# Mutations in a nanobody directed at a MarR family regulator

The target is a MarR family winged helix-turn-helix transcriptional regulator from Bacillota.

Target sequence: MHDSGFLIKLVDEAIERQVNNALRQRNLTLVQVWVLRSLNRKEDKTCSFKELEKILNVAQSTCAGIINRLAEKKFVECFTNPHDKRVKLARLTSTGENYVQDVEQEIIDFNDRLYAGISDEELKIFFSVLKKMYENME

Starting nanobody (VHH), numbered sequentially along the chain: QLQLVESGGGLVQAGGSLRLSCTASGSNYPMGWFRQGPGKEREFVAYITGIDGVTYYADSVKGRFTISRDNAKNTLYLQMNSLKSEDTAVYYCAAEYWTPDGRTDVWGKGTRVTVSS

Predicted structure:
Amino acid sequence: MHDSGFLIKLVDEAIERQVNNALRQRNLTLVQVWVLRSLNRKEDKTCSFKELEKILNVAQSTCAGIINRLAEKKFVECFTNPHDKRVKLARLTSTGENYVQDVEQEIIDFNDRLYAGISDEELKIFFSVLKKMYENME
Amino acid sequence: QLQLVESGGGLVQAGGSLRLSCTASGSNYPMGWFRQGPGKEREFVAYITGIDGVTYYADSVKGRFTISRDNAKNTLYLQMNSLKSEDTAVYYCAAEYWTPDGRTDVWGKGTRVTVSS
Repeated sequence: MHDSGFLIKLVDEAIERQVNNALRQRNLTLVQVWVLRSLNRKEDKTCSFKELEKILNVAQSTCAGIINRLAEKKFVECFTNPHDKRVKLARLTSTGENYVQDVEQEIIDFNDRLYAGISDEELKIFFSVLKKMYENME
Repeated sequence: QLQLVESGGGLVQAGGSLRLSCTASGSNYPMGWFRQGPGKEREFVAYITGIDGVTYYADSVKGRFTISRDNAKNTLYLQMNSLKSEDTAVYYCAAEYWTPDGRTDVWGKGTRVTVSS
């Protein structure tokens, strides 16, 4: 019987390969997709740079680099809050929205494949167990 | 180097209309209008994003002022209707663009608008 740590590693590696392959075809990274999805959830499609730093839990310079790369692709645009010049804003563009919609569908399709043959009840138990294992190793 | 040139300012009676223009040497930057009245600090008036053309307005001008852009002419406009004496100010065109080091501001020299009763 294989230990659970080895099986978790195999599943993680398989997930990473499929996700990385899909993102490579779109010339995006996971963190870039996370930024785009975070912006898309906002009613005005806009976050401050500070909000994104908190969401991503990264340093200011790292966050700015991610946003700048997305701006180069025209998926976001950056500007100063007109009402408060001290606040930097990033807004999801219509081009970026289209890409998020494509990515969201791929995530749905991926999850459907990943969880195929697994009931909702089994998934609830699985998630609960994984969370407890993570907490035990903190 | 991005350069901004405002025009269209002048003297107008209260209730009147005036259209300001700002010619830019480039396009696709977020741009806007700011104003500075006598003895007051510079304040935000209107703003338009570079890619999708999303507009923002100060509460004091909503419904009276309209910002727009003609990308073919690289020109930003501010249509000012129902002008009031408190709209008297020097109006500045501004643009910003983002670099890896942060944003860079470019400002015009301003155009004077005087609203008389």

All structures are computed, and each binding outcome is a prediction from the modelled interface, not a measurement.

## I51H

I51H, compared with the starting design, is predicted to reduce affinity for the target. The mutation replaces an aliphatic side chain in the binder's CDR2 with a polar ring. Neither sequence can be placed reliably on the target, so no contact explains the difference. The starting sequence remains the working design.

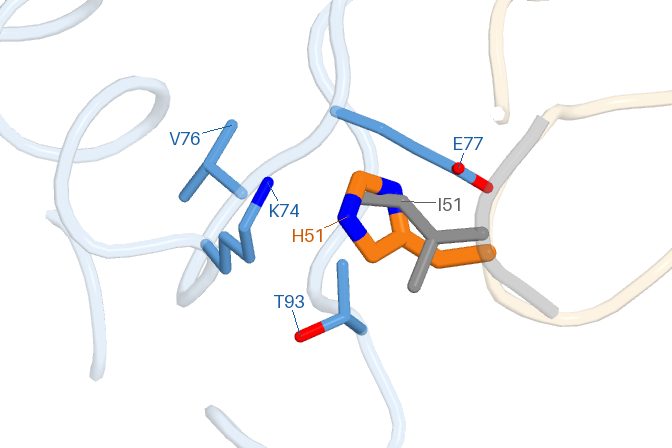
I51H near target K74, V76, E77 and T93, with the old side chain gray, the new one orange and target residues blue. Here and below, any dashes link polar atoms that lie close in one sampled model; the text counts only contacts that most of the models share.

## T49R

Following T49R, the complex shows impaired binding in the prediction. A small hydroxyl-bearing residue at the start of CDR2 gives way to a long, positively charged one. The binder's placement is uncertain both before and after, which leaves open whether size or charge is responsible. T49 is retained.

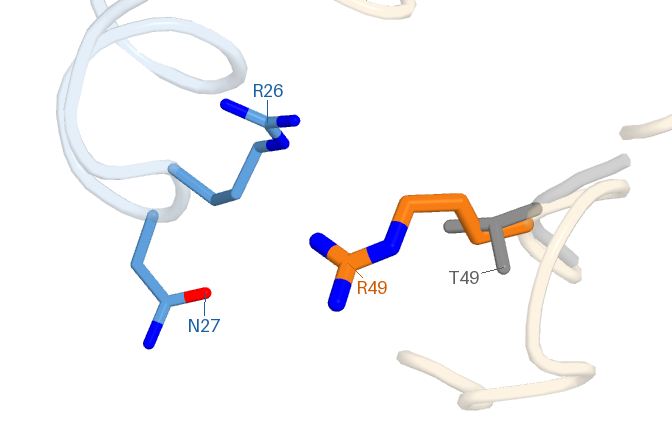
T49R with target R26 and N27, the old binder laid onto the new pose.

## Y56G

The Y56G variant is predicted to be a weaker binder than the working design. Glycine removes an aromatic side chain just beyond CDR2 and makes the backbone more flexible. Either could matter, but neither complex is modelled well enough to tell, and the tyrosine stays.

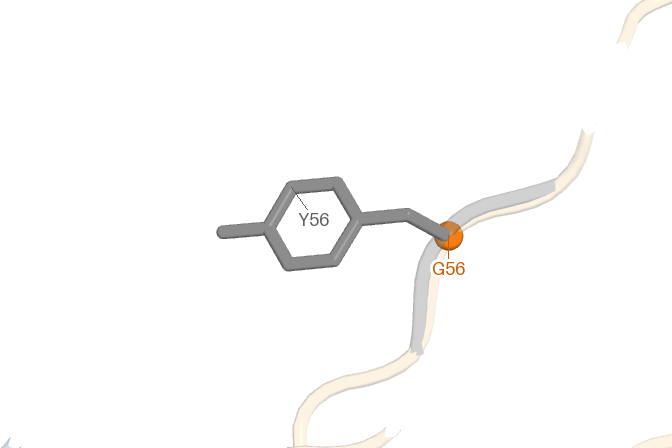
Y56G, with the old binder laid onto the new pose and no target residue near enough to draw.

## G102N

Were the binder to take on G102N, the expected result would be an improvement in binding. The complex now has a well-defined arrangement, although the new asparagine in CDR3 makes no persistent contact with the target. The benefit may be indirect, since replacing glycine narrows the conformations open to a loop. G102N enters the working design.

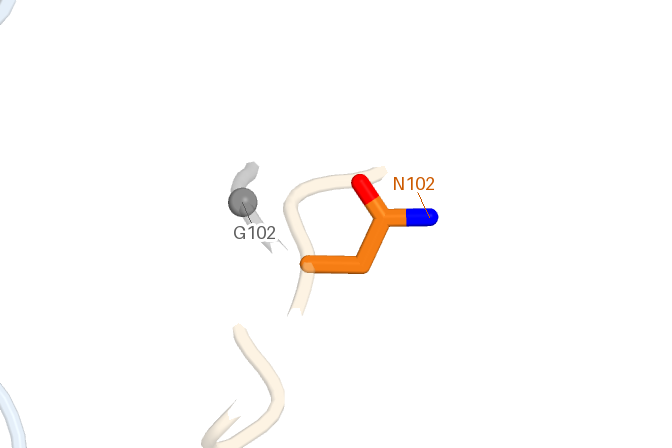
G102N, with no target residue close enough to be shown.

## Y56L

Y56L is predicted to reduce affinity sharply relative to the working design. Binder Y56 lies against target F79 and P82, whose rings offer a natural surface for an aromatic partner. With leucine, the binder no longer has a dependable placement, suggesting that hydrophobicity alone is insufficient here. The mutation is discarded.

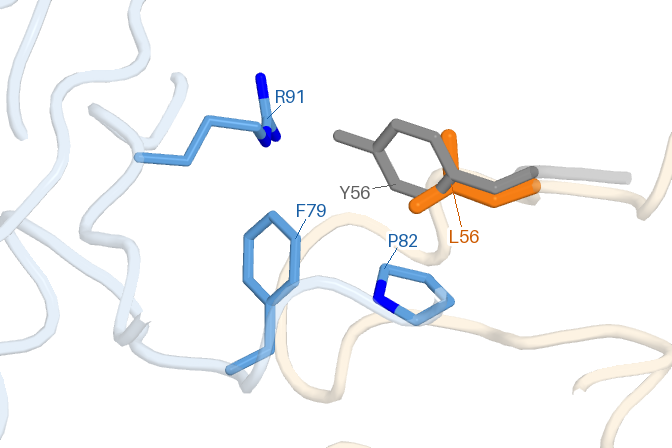
Y56L beside target F79, P82 and R91.

## Y56N

Following Y56N, modelled binding is severely impaired. The tyrosine's packing against target F79 and P82 gives way to a complex too uncertain to interpret. Asparagine can form hydrogen bonds, as tyrosine can, but probably offers too little nonpolar surface to cover these two residues. Y56 is kept.

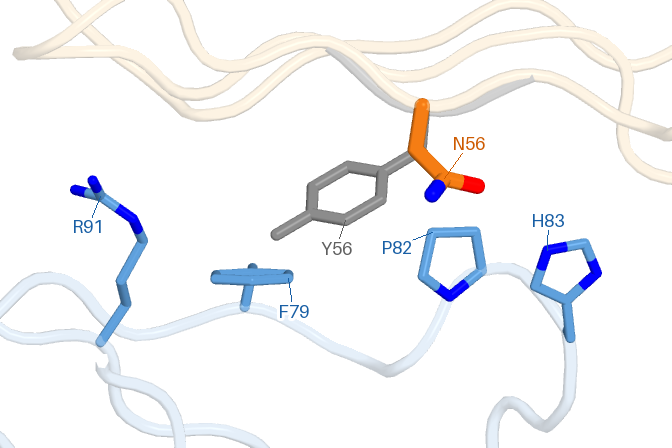
Y56N laid onto the earlier design's pose, with target F79, P82, H83 and R91.

## V54E

The V54E variant is computed to be a far weaker binder than the working design. V54, in CDR2, rests against target R91. Glutamate might seem a good partner for arginine, yet the variant yields no credible docking geometry. One reading is that this site needs compact nonpolar packing against the arginine more than an opposite charge. Valine remains.

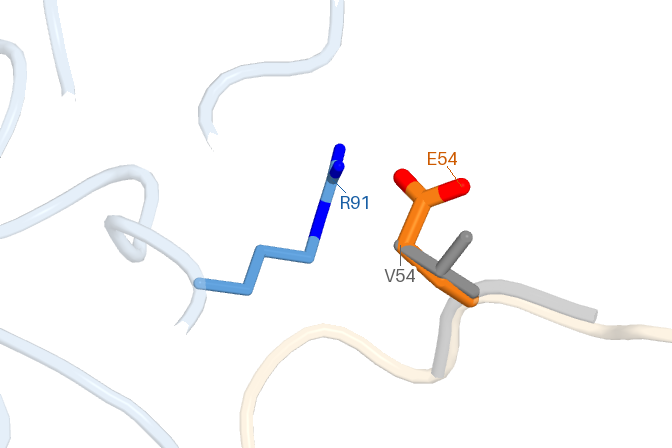
V54E next to target R91.

## Y56M

Were the binder to adopt Y56M, the predicted result would be a loss of binding. The penalty is smaller than with leucine or asparagine, but the arrangement that sets Y56 against target F79 and P82 is again no longer modelled with confidence. Flexible methionine may substitute in part for a broad, flat ring, though no contacts confirm this. The working design is unchanged.

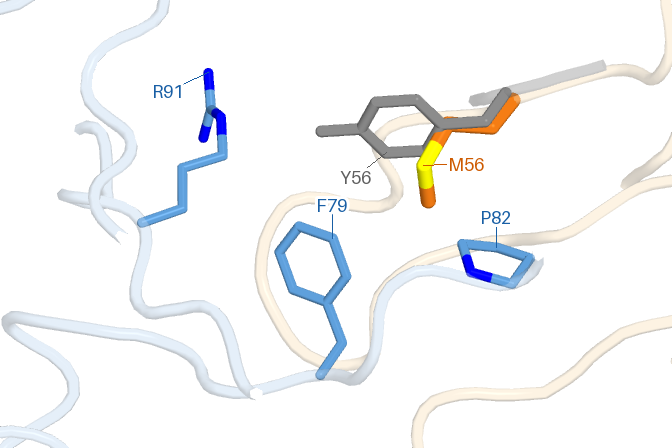
Y56M alongside target F79, P82 and R91.

## P100G

P100G, compared with the working design, is predicted to enhance affinity. In CDR3, the backbone of P100 forms a hydrogen bond to target N68, whereas glycine only grazes that residue. Binder D101, however, gains packing against target A64 and a backbone hydrogen bond to target K88, while binder R103 exchanges a hydrogen bond to target T80 for packing. Removing proline's constraint plausibly lets the neighbouring residues settle more favourably. P100G is carried forward with G102N.

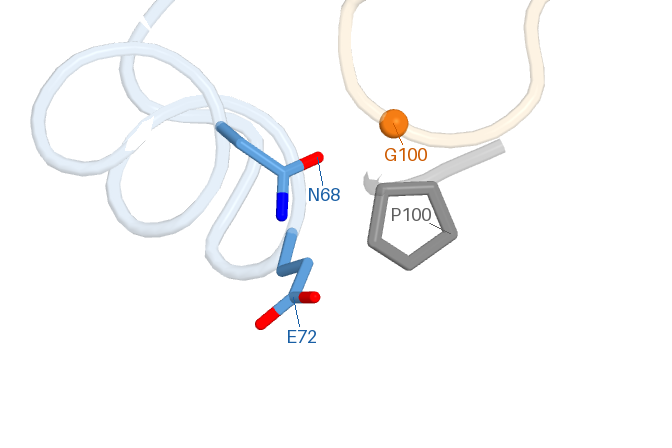
P100G with target N68 and E72.

## R103V

Following R103V, the complex shows greatly improved predicted binding. The CDR3 arginine contacts target T80 and forms a hydrogen bond to the backbone of target K85, but also brings its positive charge close to that lysine. Valine gives up the hydrogen bond and keeps the T80 packing without the charge.

Elsewhere, binder F34 now meets target K85, and binder W98 meets target F49. Relief of repulsion and the fit of a compact nonpolar side chain may both contribute. R103V joins the working design.

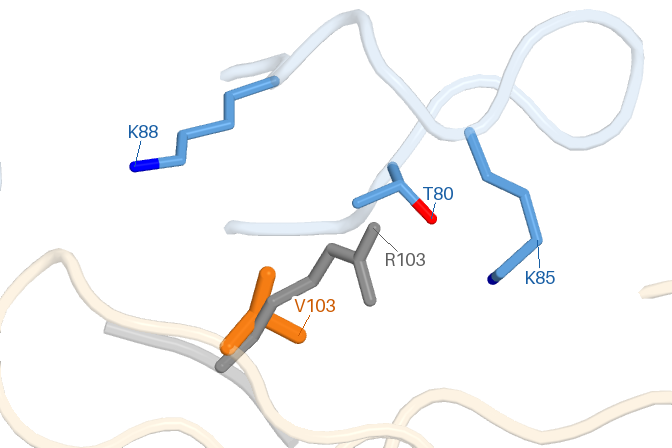
R103V among target T80, K85 and K88.

## I51L

The I51L variant is predicted to bind about as well as the working design. Leucine preserves the packing against target K74 and E77 and the backbone hydrogen bond to E77, losing only the contact with target T93. The position appears to tolerate either aliphatic shape. With no clear gain, I51 stays.

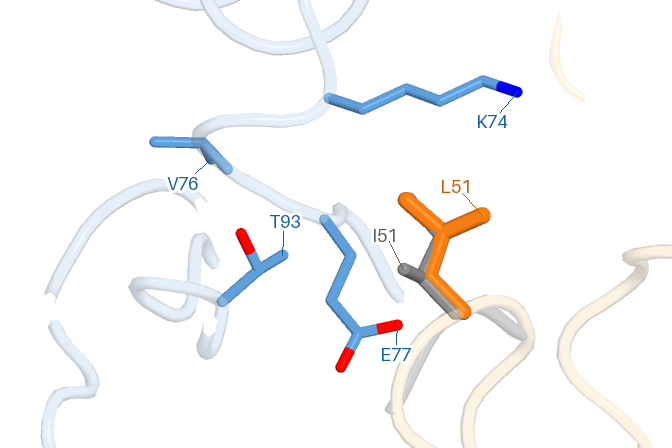
I51L near target K74, V76, E77 and T93.

## E96D

Were the binder to take on E96D, a large loss of binding would be expected. At the base of CDR3, aspartate retains glutamate's hydrogen bonds to the backbone and side chain of target T80, its packing there, and its salt bridge with target K85. It no longer reaches target F79, however. Binder F34 also loses target K85, and binder T49 loses its hydrogen bond and packing with target E77.

Maintaining the same polar bonds with a side chain one methylene shorter may pull the surrounding interface out of position. E96 is retained.

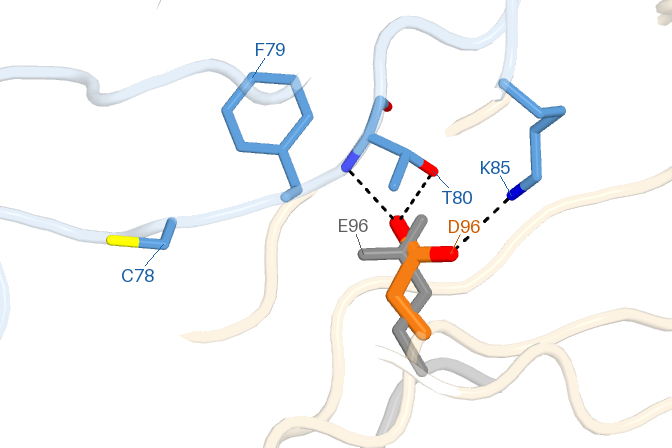
E96D with target C78, F79, T80 and K85.

## V103T

V103T is predicted to lower affinity far below that of the working design. Threonine resembles valine in shape, with a hydroxyl in place of one methyl, yet it scarcely contacts target T80. Binder F34 separates from target K85 and binder T49 from target E77, and a new hydrogen bond from binder W98 to target N68 does not compensate. Valine's nonpolar character seems to matter, and it is kept.

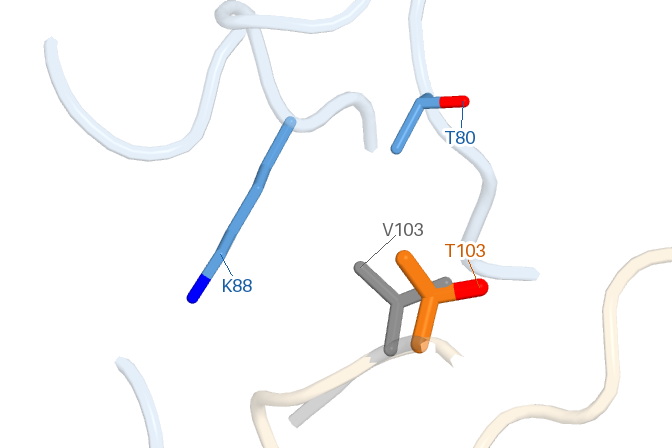
V103T beside target T80 and K88.

## Y56H

Following Y56H, the modelled complex shows weaker binding. Histidine has no lasting contact with the target where tyrosine covers F79 and P82, and the packing of binder F34 against target K85 also disappears. A smaller, more polar ring apparently cannot replace tyrosine, in keeping with the other substitutions here. Y56 remains.

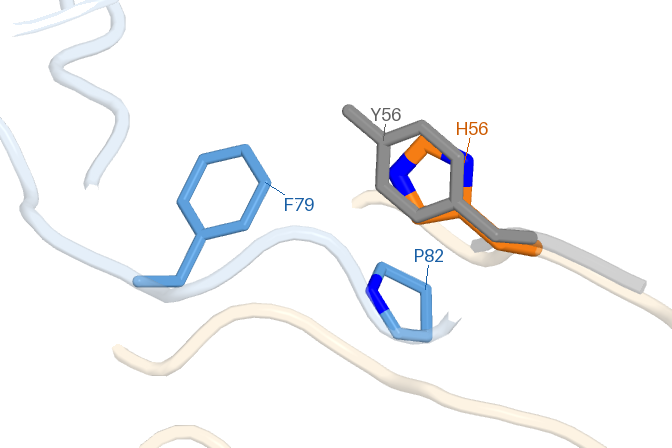
Y56H with target F79 and P82.

## V103E

The V103E variant is predicted to be a much weaker binder than the working design. Glutamate still lies against target T80, but gains no salt bridge with target K85, and binder F34 loses its contact with that lysine. Since arginine, threonine and glutamate all fare far worse than valine, the likely preference is for a nonpolar group over a polar one of any charge. The mutation is set aside.

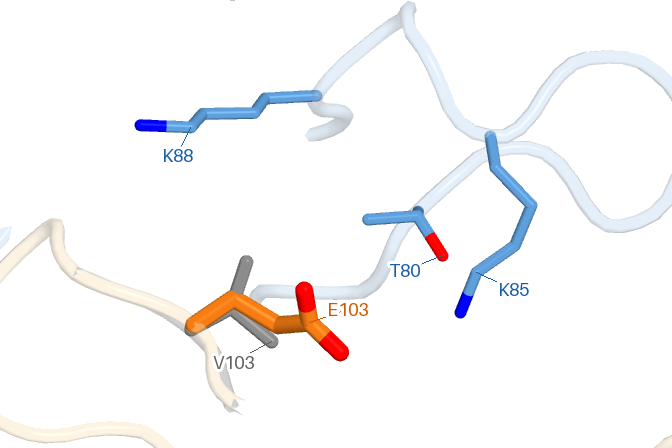
V103E near target T80, K85 and K88.

## D101G

Were the binder to adopt D101G, predicted binding would be essentially unchanged. Glycine forfeits the packing against target A64 but keeps the backbone hydrogen bond to target K88, and binder G100 gains a backbone hydrogen bond to target N68. Either the aspartate side chain contributes little or these changes offset each other. D101 stays.

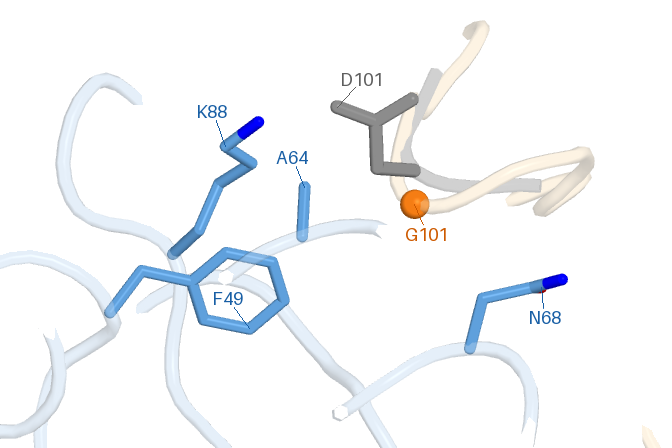
D101G with target F49, A64, N68 and K88.

## D52E

D52E, compared with the working design, is predicted to roughly preserve affinity. In CDR2, both residues make a backbone hydrogen bond to target E77, contact target T93, and form hydrogen bonds to the backbone and side chain of target S94. Glutamate loses the salt bridge and packing with target R91, but avoids aspartate's close approach to the negative charge of E77 and adds packing against E77 and S94. These effects may cancel, and D52 is retained.

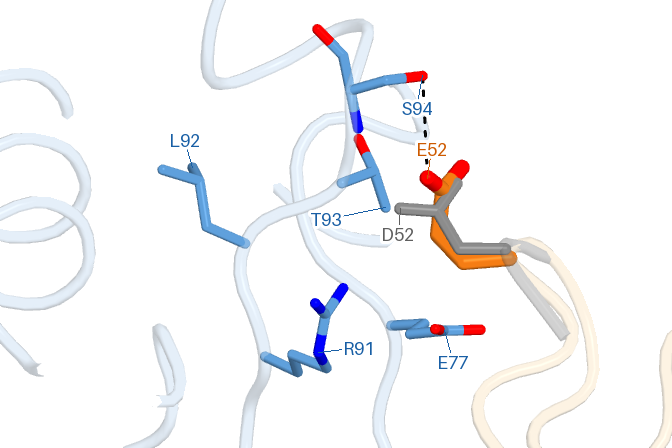
D52E among target E77, R91, L92, T93 and S94.

## P100G/G102N/R103V

The best design overall carries P100G/G102N/R103V, all in CDR3. It is predicted to bind far more strongly than the starting nanobody, and its interface is modelled with confidence.

Final sequence: QLQLVESGGGLVQAGGSLRLSCTASGSNYPMGWFRQGPGKEREFVAYITGIDGVTYYADSVKGRFTISRDNAKNTLYLQMNSLKSEDTAVYYCAAEYWTGDNVTDVWGKGTRVTVSS

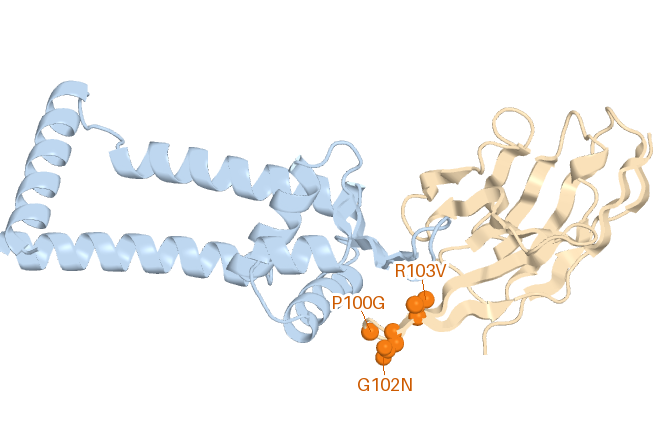
The whole final complex, with the target pale blue, the binder pale orange and the side chains changed by P100G/G102N/R103V as orange spheres.

## What the target wants from a binder

The predictions favour a binder that covers the target strand from E77 to T80 and the following loop through K85. Binder position 96 calls for glutamate, long enough to touch target F79 while bonding to T80 and K85. Position 56 does best with tyrosine against target F79 and P82, and positions 54 and 103 with compact, nonpolar valine against target R91 and T80, respectively.

In the modelled complex, binder residues T49 to D52 add hydrogen bonds to target E77, binder W98 lies among target F49, C78, F79 and K88, and binder F34, Y47 and D105 surround target K85, although W98 and this last group are untested by mutation. Glycine at binder position 100 and asparagine at 102 are favoured, probably through loop shape. Leucine at 51, glutamate at 52 and glycine at 101 are each tolerated.

The predictions argue against shortening binder E96, replacing Y56 with a smaller or nonaromatic residue, and placing glutamate at 54 or a polar or charged group at 103. Histidine at 51 and arginine at 49 are also disfavoured, on less certain structural grounds. A nearby lysine or arginine on the target is not, by itself, a reason to introduce an acidic side chain.